Student: The target is an AfsR/SARP family transcriptional regulator from Micromonosporaceae, possibly just one domain: MTVQFRVLGPPEVVRNGRVVPLGGPKQQALLALFLLRPNRFVAAGWLVDALWDARPPASAQTTLRTYVAGLRRAVEPQRSHREPARVLRSHPRGYELRVDADAVDADGVLGG

The starting nanobody, numbered sequentially along its chain, is: EVQLVESGGGLVQAGGSLRLSCVASGIPIRLLVIAWYRQPPGNERDWVATIIMQFVFYADSVKGRFTVSRDNAKNTLYLQMNSLEPEDTATYYCWDRFDNIWGQGTLVTVSS

Predicted structure:
Amino acid sequence: MTVQFRVLGPPEVVRNGRVVPLGGPKQQALLALFLLRPNRFVAAGWLVDALWDARPPASAQTTLRTYVAGLRRAVEPQRSHREPARVLRSHPRGYELRVDADAVDADGVLGG
Amino acid sequence: EVQLVESGGGLVQAGGSLRLSCVASGIPIRLLVIAWYRQPPGNERDWVATIIMQFVFYADSVKGRFTVSRDNAKNTLYLQMNSLEPEDTATYYCWDRFDNIWGQGTLVTVSS
Repeated sequence: MTVQFRVLGPPEVVRNGRVVPLGGPKQQALLALFLLRPNRFVAAGWLVDALWDARPPASAQTTLRTYVAGLRRAVEPQRSHREPARVLRSHPRGYELRVDADAVDADGVLGG
Repeated sequence: EVQLVESGGGLVQAGGSLRLSCVASGIPIRLLVIAWYRQPPGNERDWVATIIMQFVFYADSVKGRFTVSRDNAKNTLYLQMNSLEPEDTATYYCWDRFDNIWGQGTLVTVSS
């Protein structure tokens, strides 16, 4: 099972050749933030501040966890007992999106 | 080094329009998470808008009147301000959230 990320237009998760719906603009922006820092730890507090620059609502951290769970379902392939299950990893204070070098259509955004 | 330079401020009558520019150097602007902030005279900085890749989020006070756009070839972010009100009078700043770099600001004065 193969997961790809598109960044030359709207950020998208492509699983098995099909685009996976991510929900509304903030959920899509969450994917964008991870793709701007691939394979790196991103603090949950930083993500909250980036998504809700103005005063975040009291529910912002809970909402972020819900968005991450939805994104994790989109990027986690159908389970195989023999394969690693962790593309979007959780850490004590944040998250990390694991992206293979050729899993992104990287012209432009990540193109270093 | 990464630098941001705002321009386009000036005096405009209420109901008028103005377009601000934020020119980035040192890094492609598409790779930045940039916010517009404004500081009214004698007050604290207020959030105006944030762009994350192609997603733009606006403060309620400016929705429908202000539009953010980006020109990657010119490495420039724009803030188009329509239907200006005297309450929009402020020094406007662009801010690179990843690097915590602010521009020097550009003054917008809206006369009644």

Tutor: Every structure and every shift in binding here is computed, not measured.

Student: Take I52N+F55W. In CDR2, Ile52 rests on target Leu33, and Phe55 on Pro11, Gln28 and Ala29. Does the binder become less sticky?

Tutor: Yes, far less in the prediction, and no reliable pose emerges. Losing a hydrophobic contact or adding a bulkier ring could each be responsible. The starting design remains the incumbent.

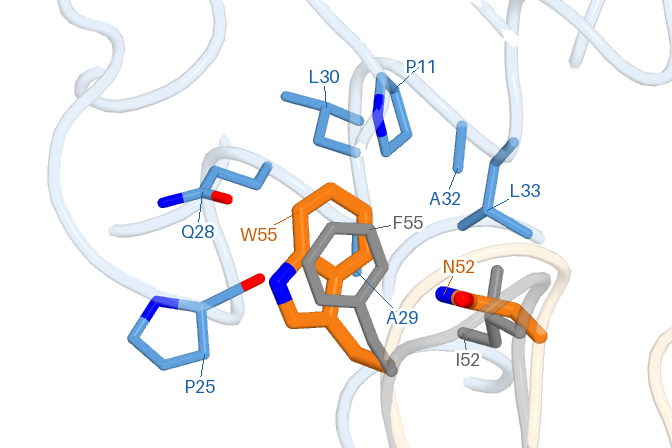
I52N+F55W laid onto the earlier pose near target Pro11, Gln28 and Leu33, with old side chains gray, new ones orange and target residues blue. These views use one predicted model apiece and draw its polar contacts as dashes; the discussion ignores those that don't recur across predictions.

Student: In L31M+F55Y, CDR1's Leu31 starts against target Val109, and Phe55 against Pro11, Gln28 and Ala29. Is the association less stable?

Tutor: No, it is predicted to be more stable, and both changes are kept. Met31 adds target Leu36 and Leu110, while Tyr55 retains the ring's packing and hydrogen-bonds to Gln28. Either gain may outweigh the binder's lost hydrogen bond from Gln54 to the target's Gly9 backbone.

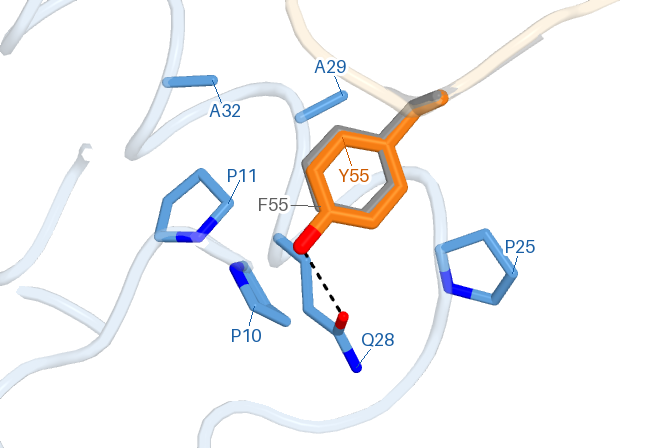
F55Y beside target Pro11, Gln28 and Ala29.

Student: Explain what R30Y+Q54N does. Arg30 only grazes target Leu36, and Gln54 lies against Pro10.

Tutor: It enhances predicted binding and becomes the incumbent. Tyr30 packs against target Val109, and the shorter Asn54 recovers the hydrogen bond to Gly9's backbone, although Met31 slips off Leu36. Either new contact could account for the gain.

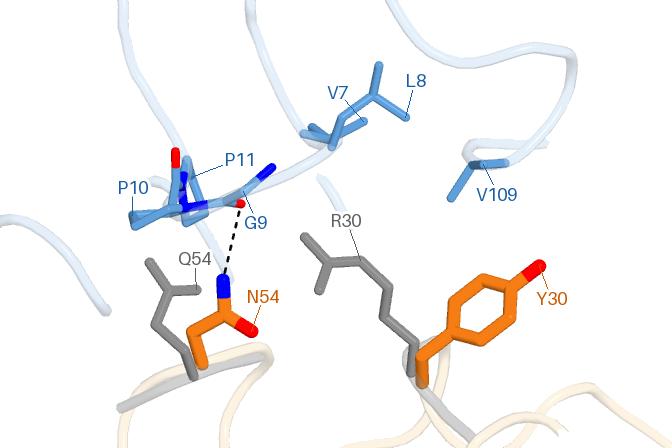
R30Y+Q54N with target Gly9, Pro10 and Val109.

Student: What about A35S+R97I+F98L? Ala35 brushes target Asp53. In CDR3, Arg97 forms a salt bridge with Asp53, hydrogen-bonds to Asp49's backbone and lies on Trp46 and Ala50; Phe98 contacts Leu36, Arg37 and Trp46. Is affinity lost?

Tutor: Yes, predicted affinity collapses, with no dependable pose. Isoleucine can supply neither arginine's charge nor its side-chain hydrogen bonds, a plausible cause, though three changes share the blame.

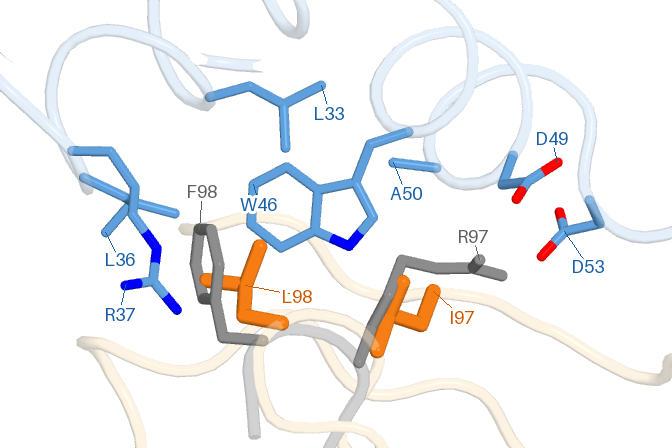
R97I+F98L near target Leu36, Trp46, Asp49 and Asp53.

Student: How does Y30E+M31L+Y55P compare with the incumbent? Tyr30 sits on target Val109, Met31 skims Leu36, Val109 and Gly111, and Tyr55 bonds to Gln28 amid Pro11, Ala29 and Ala32.

Tutor: It falls far short in the prediction and has no convincing pose. Proline may distort CDR2, or glutamate may sit poorly by hydrophobic Val109.

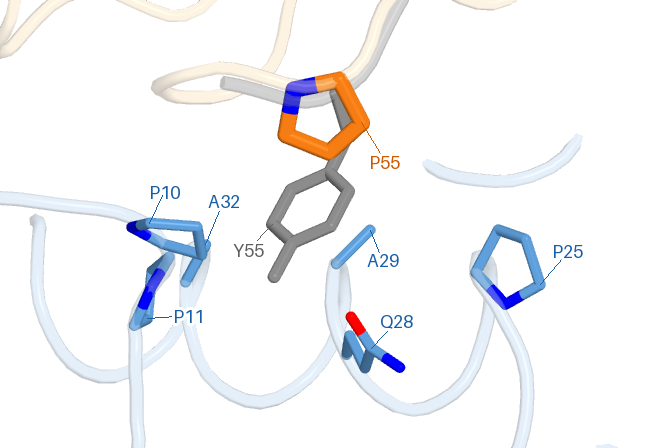
Y55P laid onto the earlier pose near target Pro11, Gln28 and Ala29.

Student: Is Y30R+M53L+F98W less sticky? Tyr30 touches target Val109; Met53 touches Pro11, Ala32 and Leu36; Phe98 touches Leu36, Arg37 and Trp46.

Tutor: Yes, it is modelled as less sticky and is set aside. Arg30 hydrogen-bonds to the backbone of target Val7 and Leu8, and Trp98 reaches Val42. Both Leu53 and Trp98 lose Leu36, but the binder's Met31 regains it, so the contacts give no clear explanation.

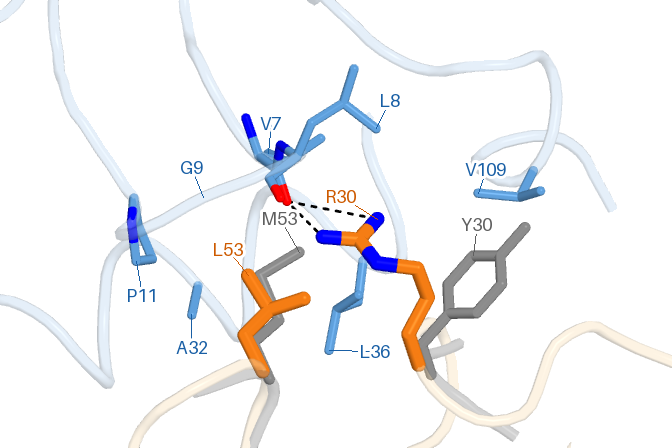
Y30R+M53L with target Val7, Leu8, Ala32 and Leu36.

Student: And Y30R+M53L alone, giving up the same Tyr30 and Met53 contacts? Is the association less stable?

Tutor: Yes, much less, as computed. Arg30 hardly reaches target Leu36, Leu53 trades Pro11 for Val7, and the binder's Arg97 loses its bond to Asp49's backbone. This mutant differs from the previous one only at 98, so tryptophan there apparently softens the damage.

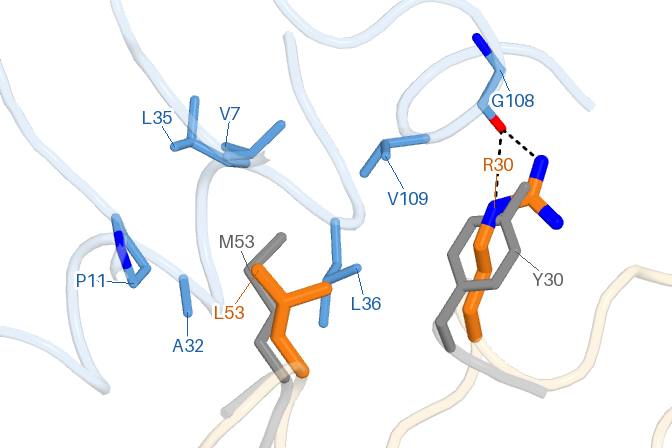
Y30R+M53L with target Val7, Pro11, Leu36 and Val109.

Student: What does F57W+R97A do? Phe57 covers target Pro25, Lys26 and Ala29, while Arg97 engages Trp46, Asp49, Ala50 and Asp53.

Tutor: It severely impairs predicted binding, leaving no trustworthy pose. Removing the salt bridge is again a suspect, though tryptophan might also crowd the target helix.

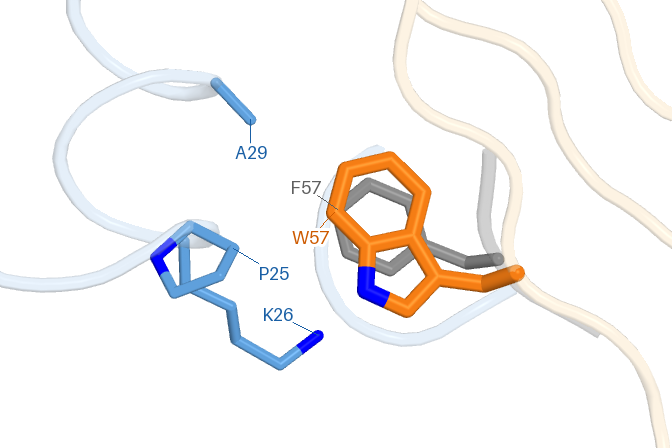
F57W beside target Pro25, Lys26 and Ala29.

Student: Does N54Y+F98V+D99T lose affinity? Asn54 bonds to the target's Gly9 backbone, Phe98 spans Leu36, Arg37 and Trp46, and Asp99 just brushes Arg37.

Tutor: Yes, predicted affinity drops. Tyr54 lies on target Gly9 and Pro10 without the hydrogen bond, Val98 reaches only Trp46, and Thr99 makes no lasting contact. Valine is probably too small to replace the ring, though it isn't tested alone.

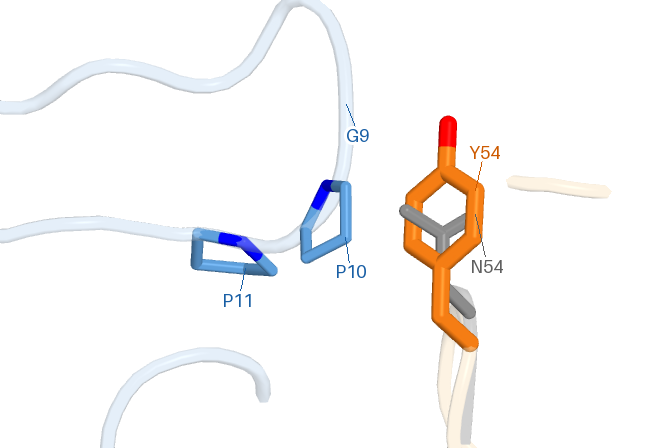
N54Y beside target Gly9 and Pro10.

Student: How does N54H+F98L compare, replacing that same Gly9 bond and that same ring?

Tutor: It also falls short of the incumbent's computed affinity. His54 keeps the bond and packs on target Gly9 and Pro10, whereas Leu98 holds Arg37 and Trp46 but misses Leu36. That suggests, without proving, that the cost comes from shrinking residue 98.

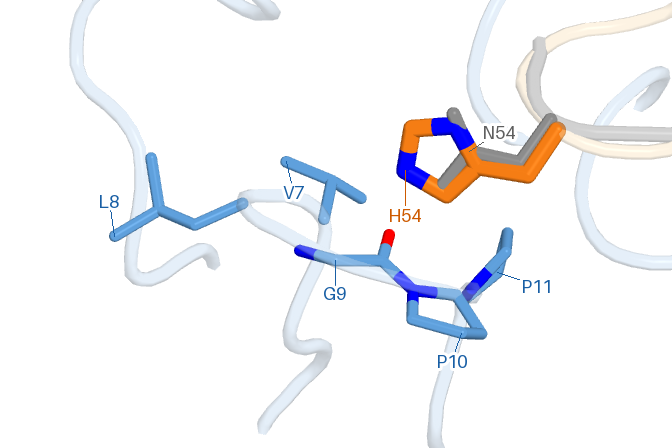
N54H beside target Gly9 and Pro10.

Student: In V33W+F98W, the binder's Val33 lightly touches target Leu33, Leu36 and Trp46, and Phe98 also meets those last two, plus Arg37. Less sticky?

Tutor: Yes, far less in the model, with no credible pose. Trp98 has been accommodated before, so I suspect that Trp33 overfills the space, alone or together with it.

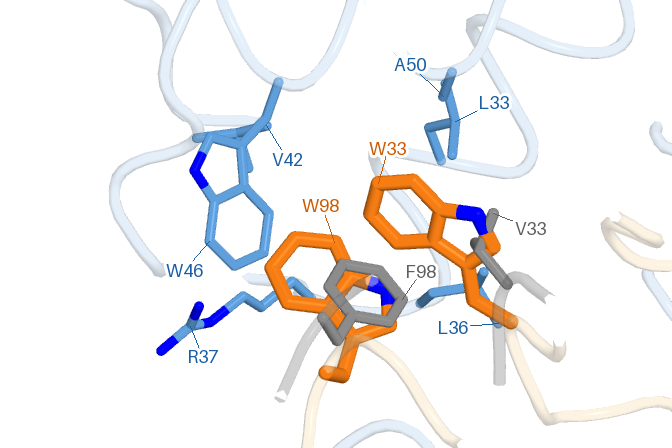
V33W+F98W near target Leu33, Leu36 and Trp46.

Student: Does M53A+Y55F destabilize the association? Met53 nestles among target Pro11, Ala32 and Leu36, and Tyr55 bonds to Gln28.

Tutor: Yes, predicted stability falls. Ala53 scarcely reaches target Ala32, and Phe55 packs on Pro11, Pro25, Gln28 and Ala29 but cannot form the bond. An underfilled hydrophobic patch, the missing hydroxyl or both may explain it.

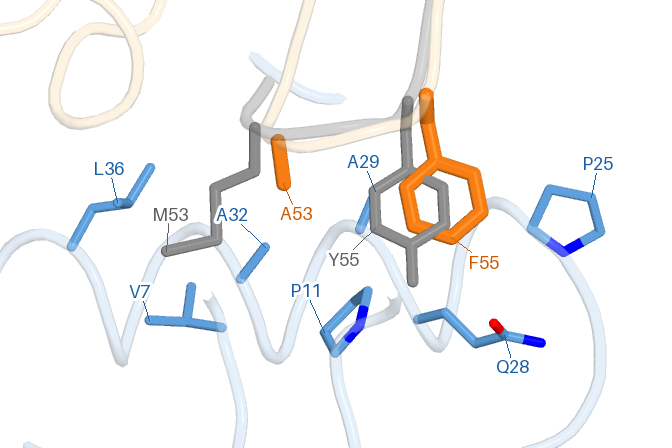
M53A+Y55F with target Pro11, Gln28, Ala32 and Leu36.

Student: Explain Y30R+M53L+Y55N. Tyr30 is on target Val109, Met53 on Pro11, Ala32 and Leu36, and Tyr55 on Pro11, Gln28, Ala29 and Ala32.

Tutor: It enhances predicted binding, and all three changes enter the incumbent. Arg30 packs on target Leu8 and forms a salt bridge with Asp107. Leu53 contacts Val7, Pro11, Ala32 and Leu36, while Asn55 touches Pro25 and preserves the Gln28 hydrogen bond.

Y30R+M53L alone fares much worse, so Y55N makes the difference in this background. Perhaps the smaller side chain lets the loops settle: the binder's Met31, Ile52 and Asn54 also gain contacts.

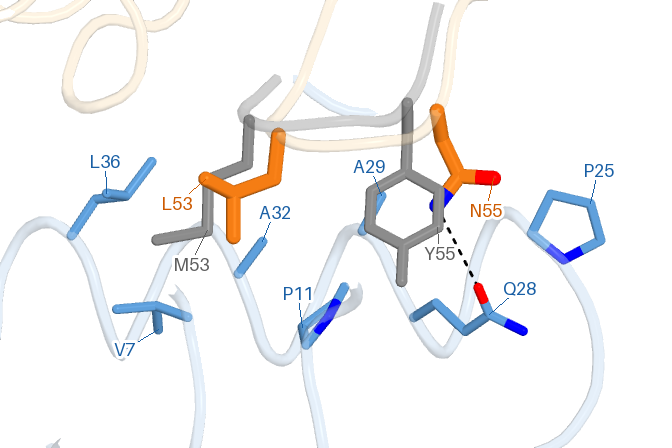
M53L+Y55N with target Val7, Pro25, Gln28 and Leu36.

Student: Does N55L+F98W lose affinity? Asn55 meets target Pro25 and Gln28; Phe98 meets Leu36, Arg37 and Trp46.

Tutor: No, predicted affinity is about the same, and the incumbent stays. Leu55 gives up the hydrogen bond but packs on target Pro11, Gln28 and Ala29, and Trp98 exchanges Leu36 for Val42. Asn54 gains bonds to the target's Val7 and Leu8 backbone. Gains and losses seem to balance, so the Gln28 bond looks replaceable.

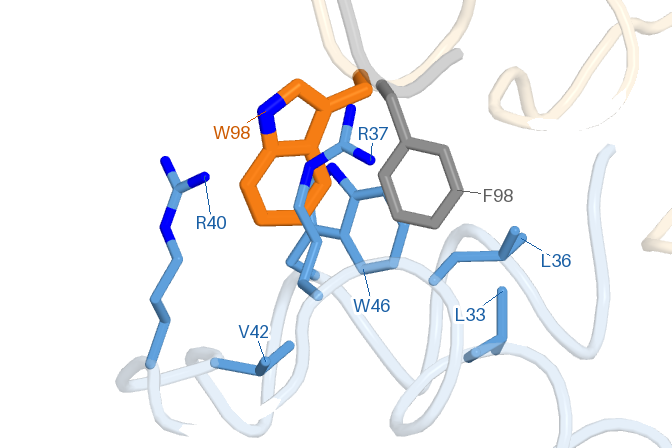
F98W with target Leu36, Arg37, Val42 and Trp46.

Student: How does I52V+R97L compare? Ile52 contacts target Ala29 and Leu33, and Arg97 holds Trp46, Asp49, Ala50 and Asp53.

Tutor: It is predicted to fall far short, without a reliable pose. Leucine leaves target Asp53 without its positive partner, which fits the other Arg97 replacements, although shortening Ile52 may contribute.

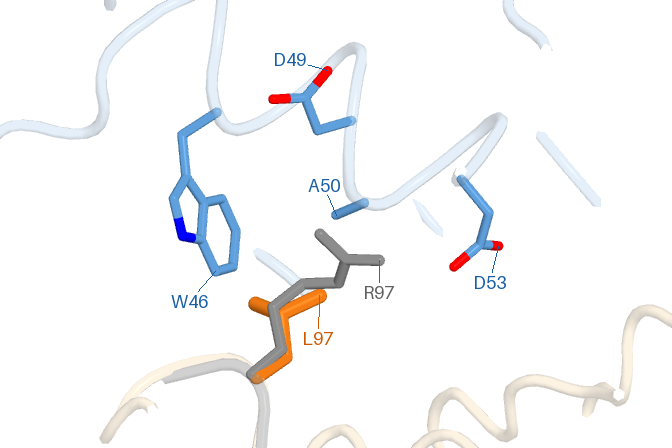
R97L laid onto the earlier pose near target Trp46, Asp49, Ala50 and Asp53.

Student: Is R30T+F57L less sticky? Arg30 engages target Leu8 and Asp107, and Phe57 covers Pro25, Lys26 and Ala29.

Tutor: Yes, much less in the prediction. Thr30 only skims target Leu36 and Val109, while Leu57 keeps the ring's partners and adds Leu51. The vanished salt bridge is the most visible loss, though leucine may also pack less well than a flat ring.

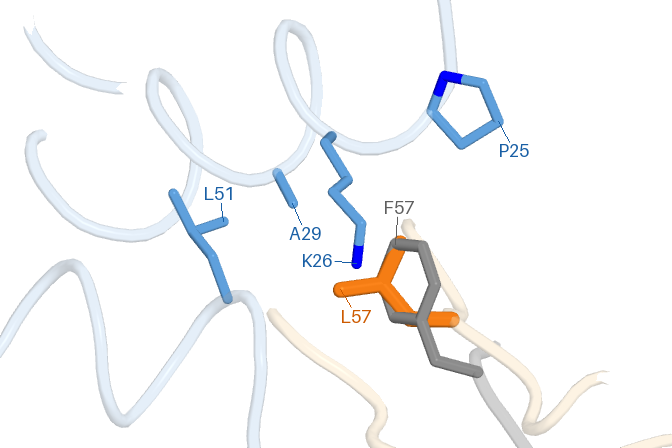
F57L with target Pro25, Lys26, Ala29 and Leu51.

Student: Does M31L+L53A+N55F make the association less stable? Met31 touches target Leu36 and Val109; Leu53 touches Val7, Pro11, Ala32 and Leu36; Asn55 touches Pro25 and Gln28.

Tutor: Yes, computed stability falls sharply. Leu31 keeps only target Val109, and Ala53 barely meets Ala32. Phe55 packs broadly but lacks the Gln28 bond. As with the earlier Ala53, the emptied hydrophobic patch is a likely contributor.

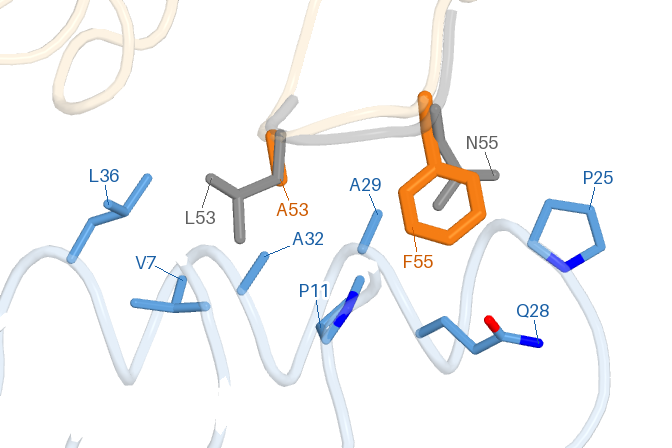
L53A+N55F with target Pro11, Gln28, Ala32 and Leu36.

Student: What does R30V+L53I+F57I do? Arg30 pairs with target Asp107, Leu53 fills the patch from Val7 to Leu36, and Phe57 covers Pro25, Lys26 and Ala29.

Tutor: It greatly impairs predicted binding, and the pose shifts. Val30 touches target Val109 with no salt bridge, Ile53 swaps Pro11 for Leu110, and Ile57 retains only Ala29. These stubby, branched side chains may lack the reach or shape needed, but their effects can't be separated.

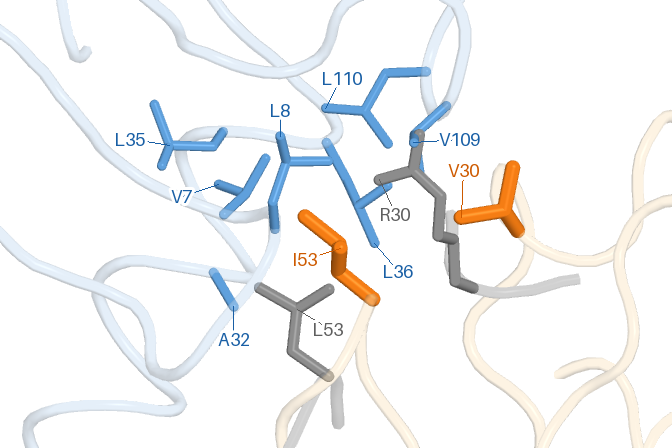
R30V+L53I with target Val7, Leu36, Val109 and Leu110.

Student: Does T50V+N55T lose affinity? Thr50, in CDR2, hydrogen-bonds to target Asp53, and Asn55 to Gln28.

Tutor: Yes, predicted affinity plummets, and no dependable pose remains. Valine has threonine's shape without its hydroxyl, so it may leave the target's Asp53 short of a partner. Thr55 could also be at fault.

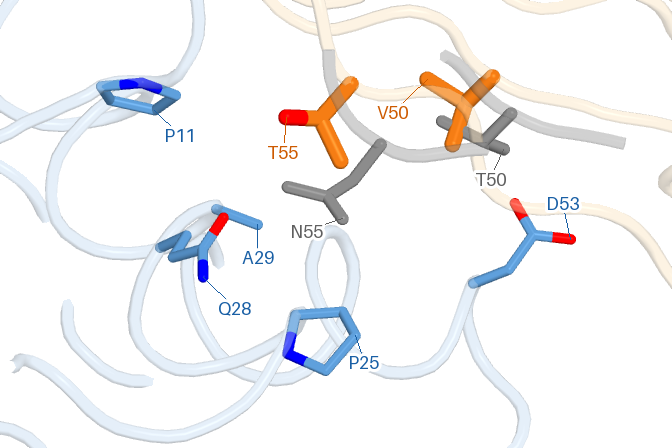
T50V+N55T laid onto the earlier pose near target Gln28 and Asp53.

Student: Which design is best overall?

Tutor: The incumbent, carrying L31M+M53L+Q54N+F55N, with position 30 back at arginine. It is predicted to bind far better than the start, with a confidently modelled interface: EVQLVESGGGLVQAGGSLRLSCVASGIPIRMLVIAWYRQPPGNERDWVATIILNNVFYADSVKGRFTVSRDNAKNTLYLQMNSLEPEDTATYYCWDRFDNIWGQGTLVTVSS

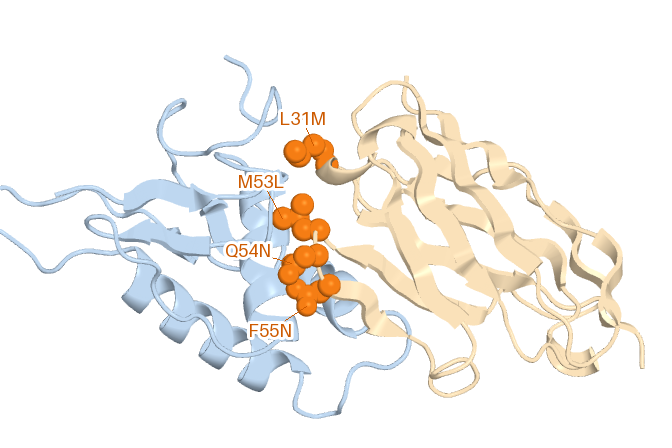
The final complex, with the target pale blue, the binder pale orange and side chains that differ from the start as orange spheres.

Student: What does this target want from a binder?

Tutor: The predictions favor polar partners for its aspartates. Target Asp53 takes a salt bridge from Arg97 and hydrogen bonds from Thr50 and framework Trp47, while Asp107 pairs with Arg30.

Between these sites, they favor fitted hydrophobic packing: the binder's Met31 on target Leu36 and Val109, Ile52 on Ala29 and Leu33, and leucine or methionine at 53 against Pro11, Ala32 and Leu36. Phenylalanine suits 57, over target Pro25, Lys26 and Ala29, and an aromatic ring suits 98, beside Arg37 and Trp46. Asparagine works at 54, near target Pro10, and at 55, facing Gln28, where the best choice depends on its neighbors.

They disfavor removing Arg97 or Thr50's hydroxyl, alanine at 53, aliphatic replacements at 57 or 98, and tryptophan at 33. Each of those comes bundled with other changes, so the warnings remain inferences.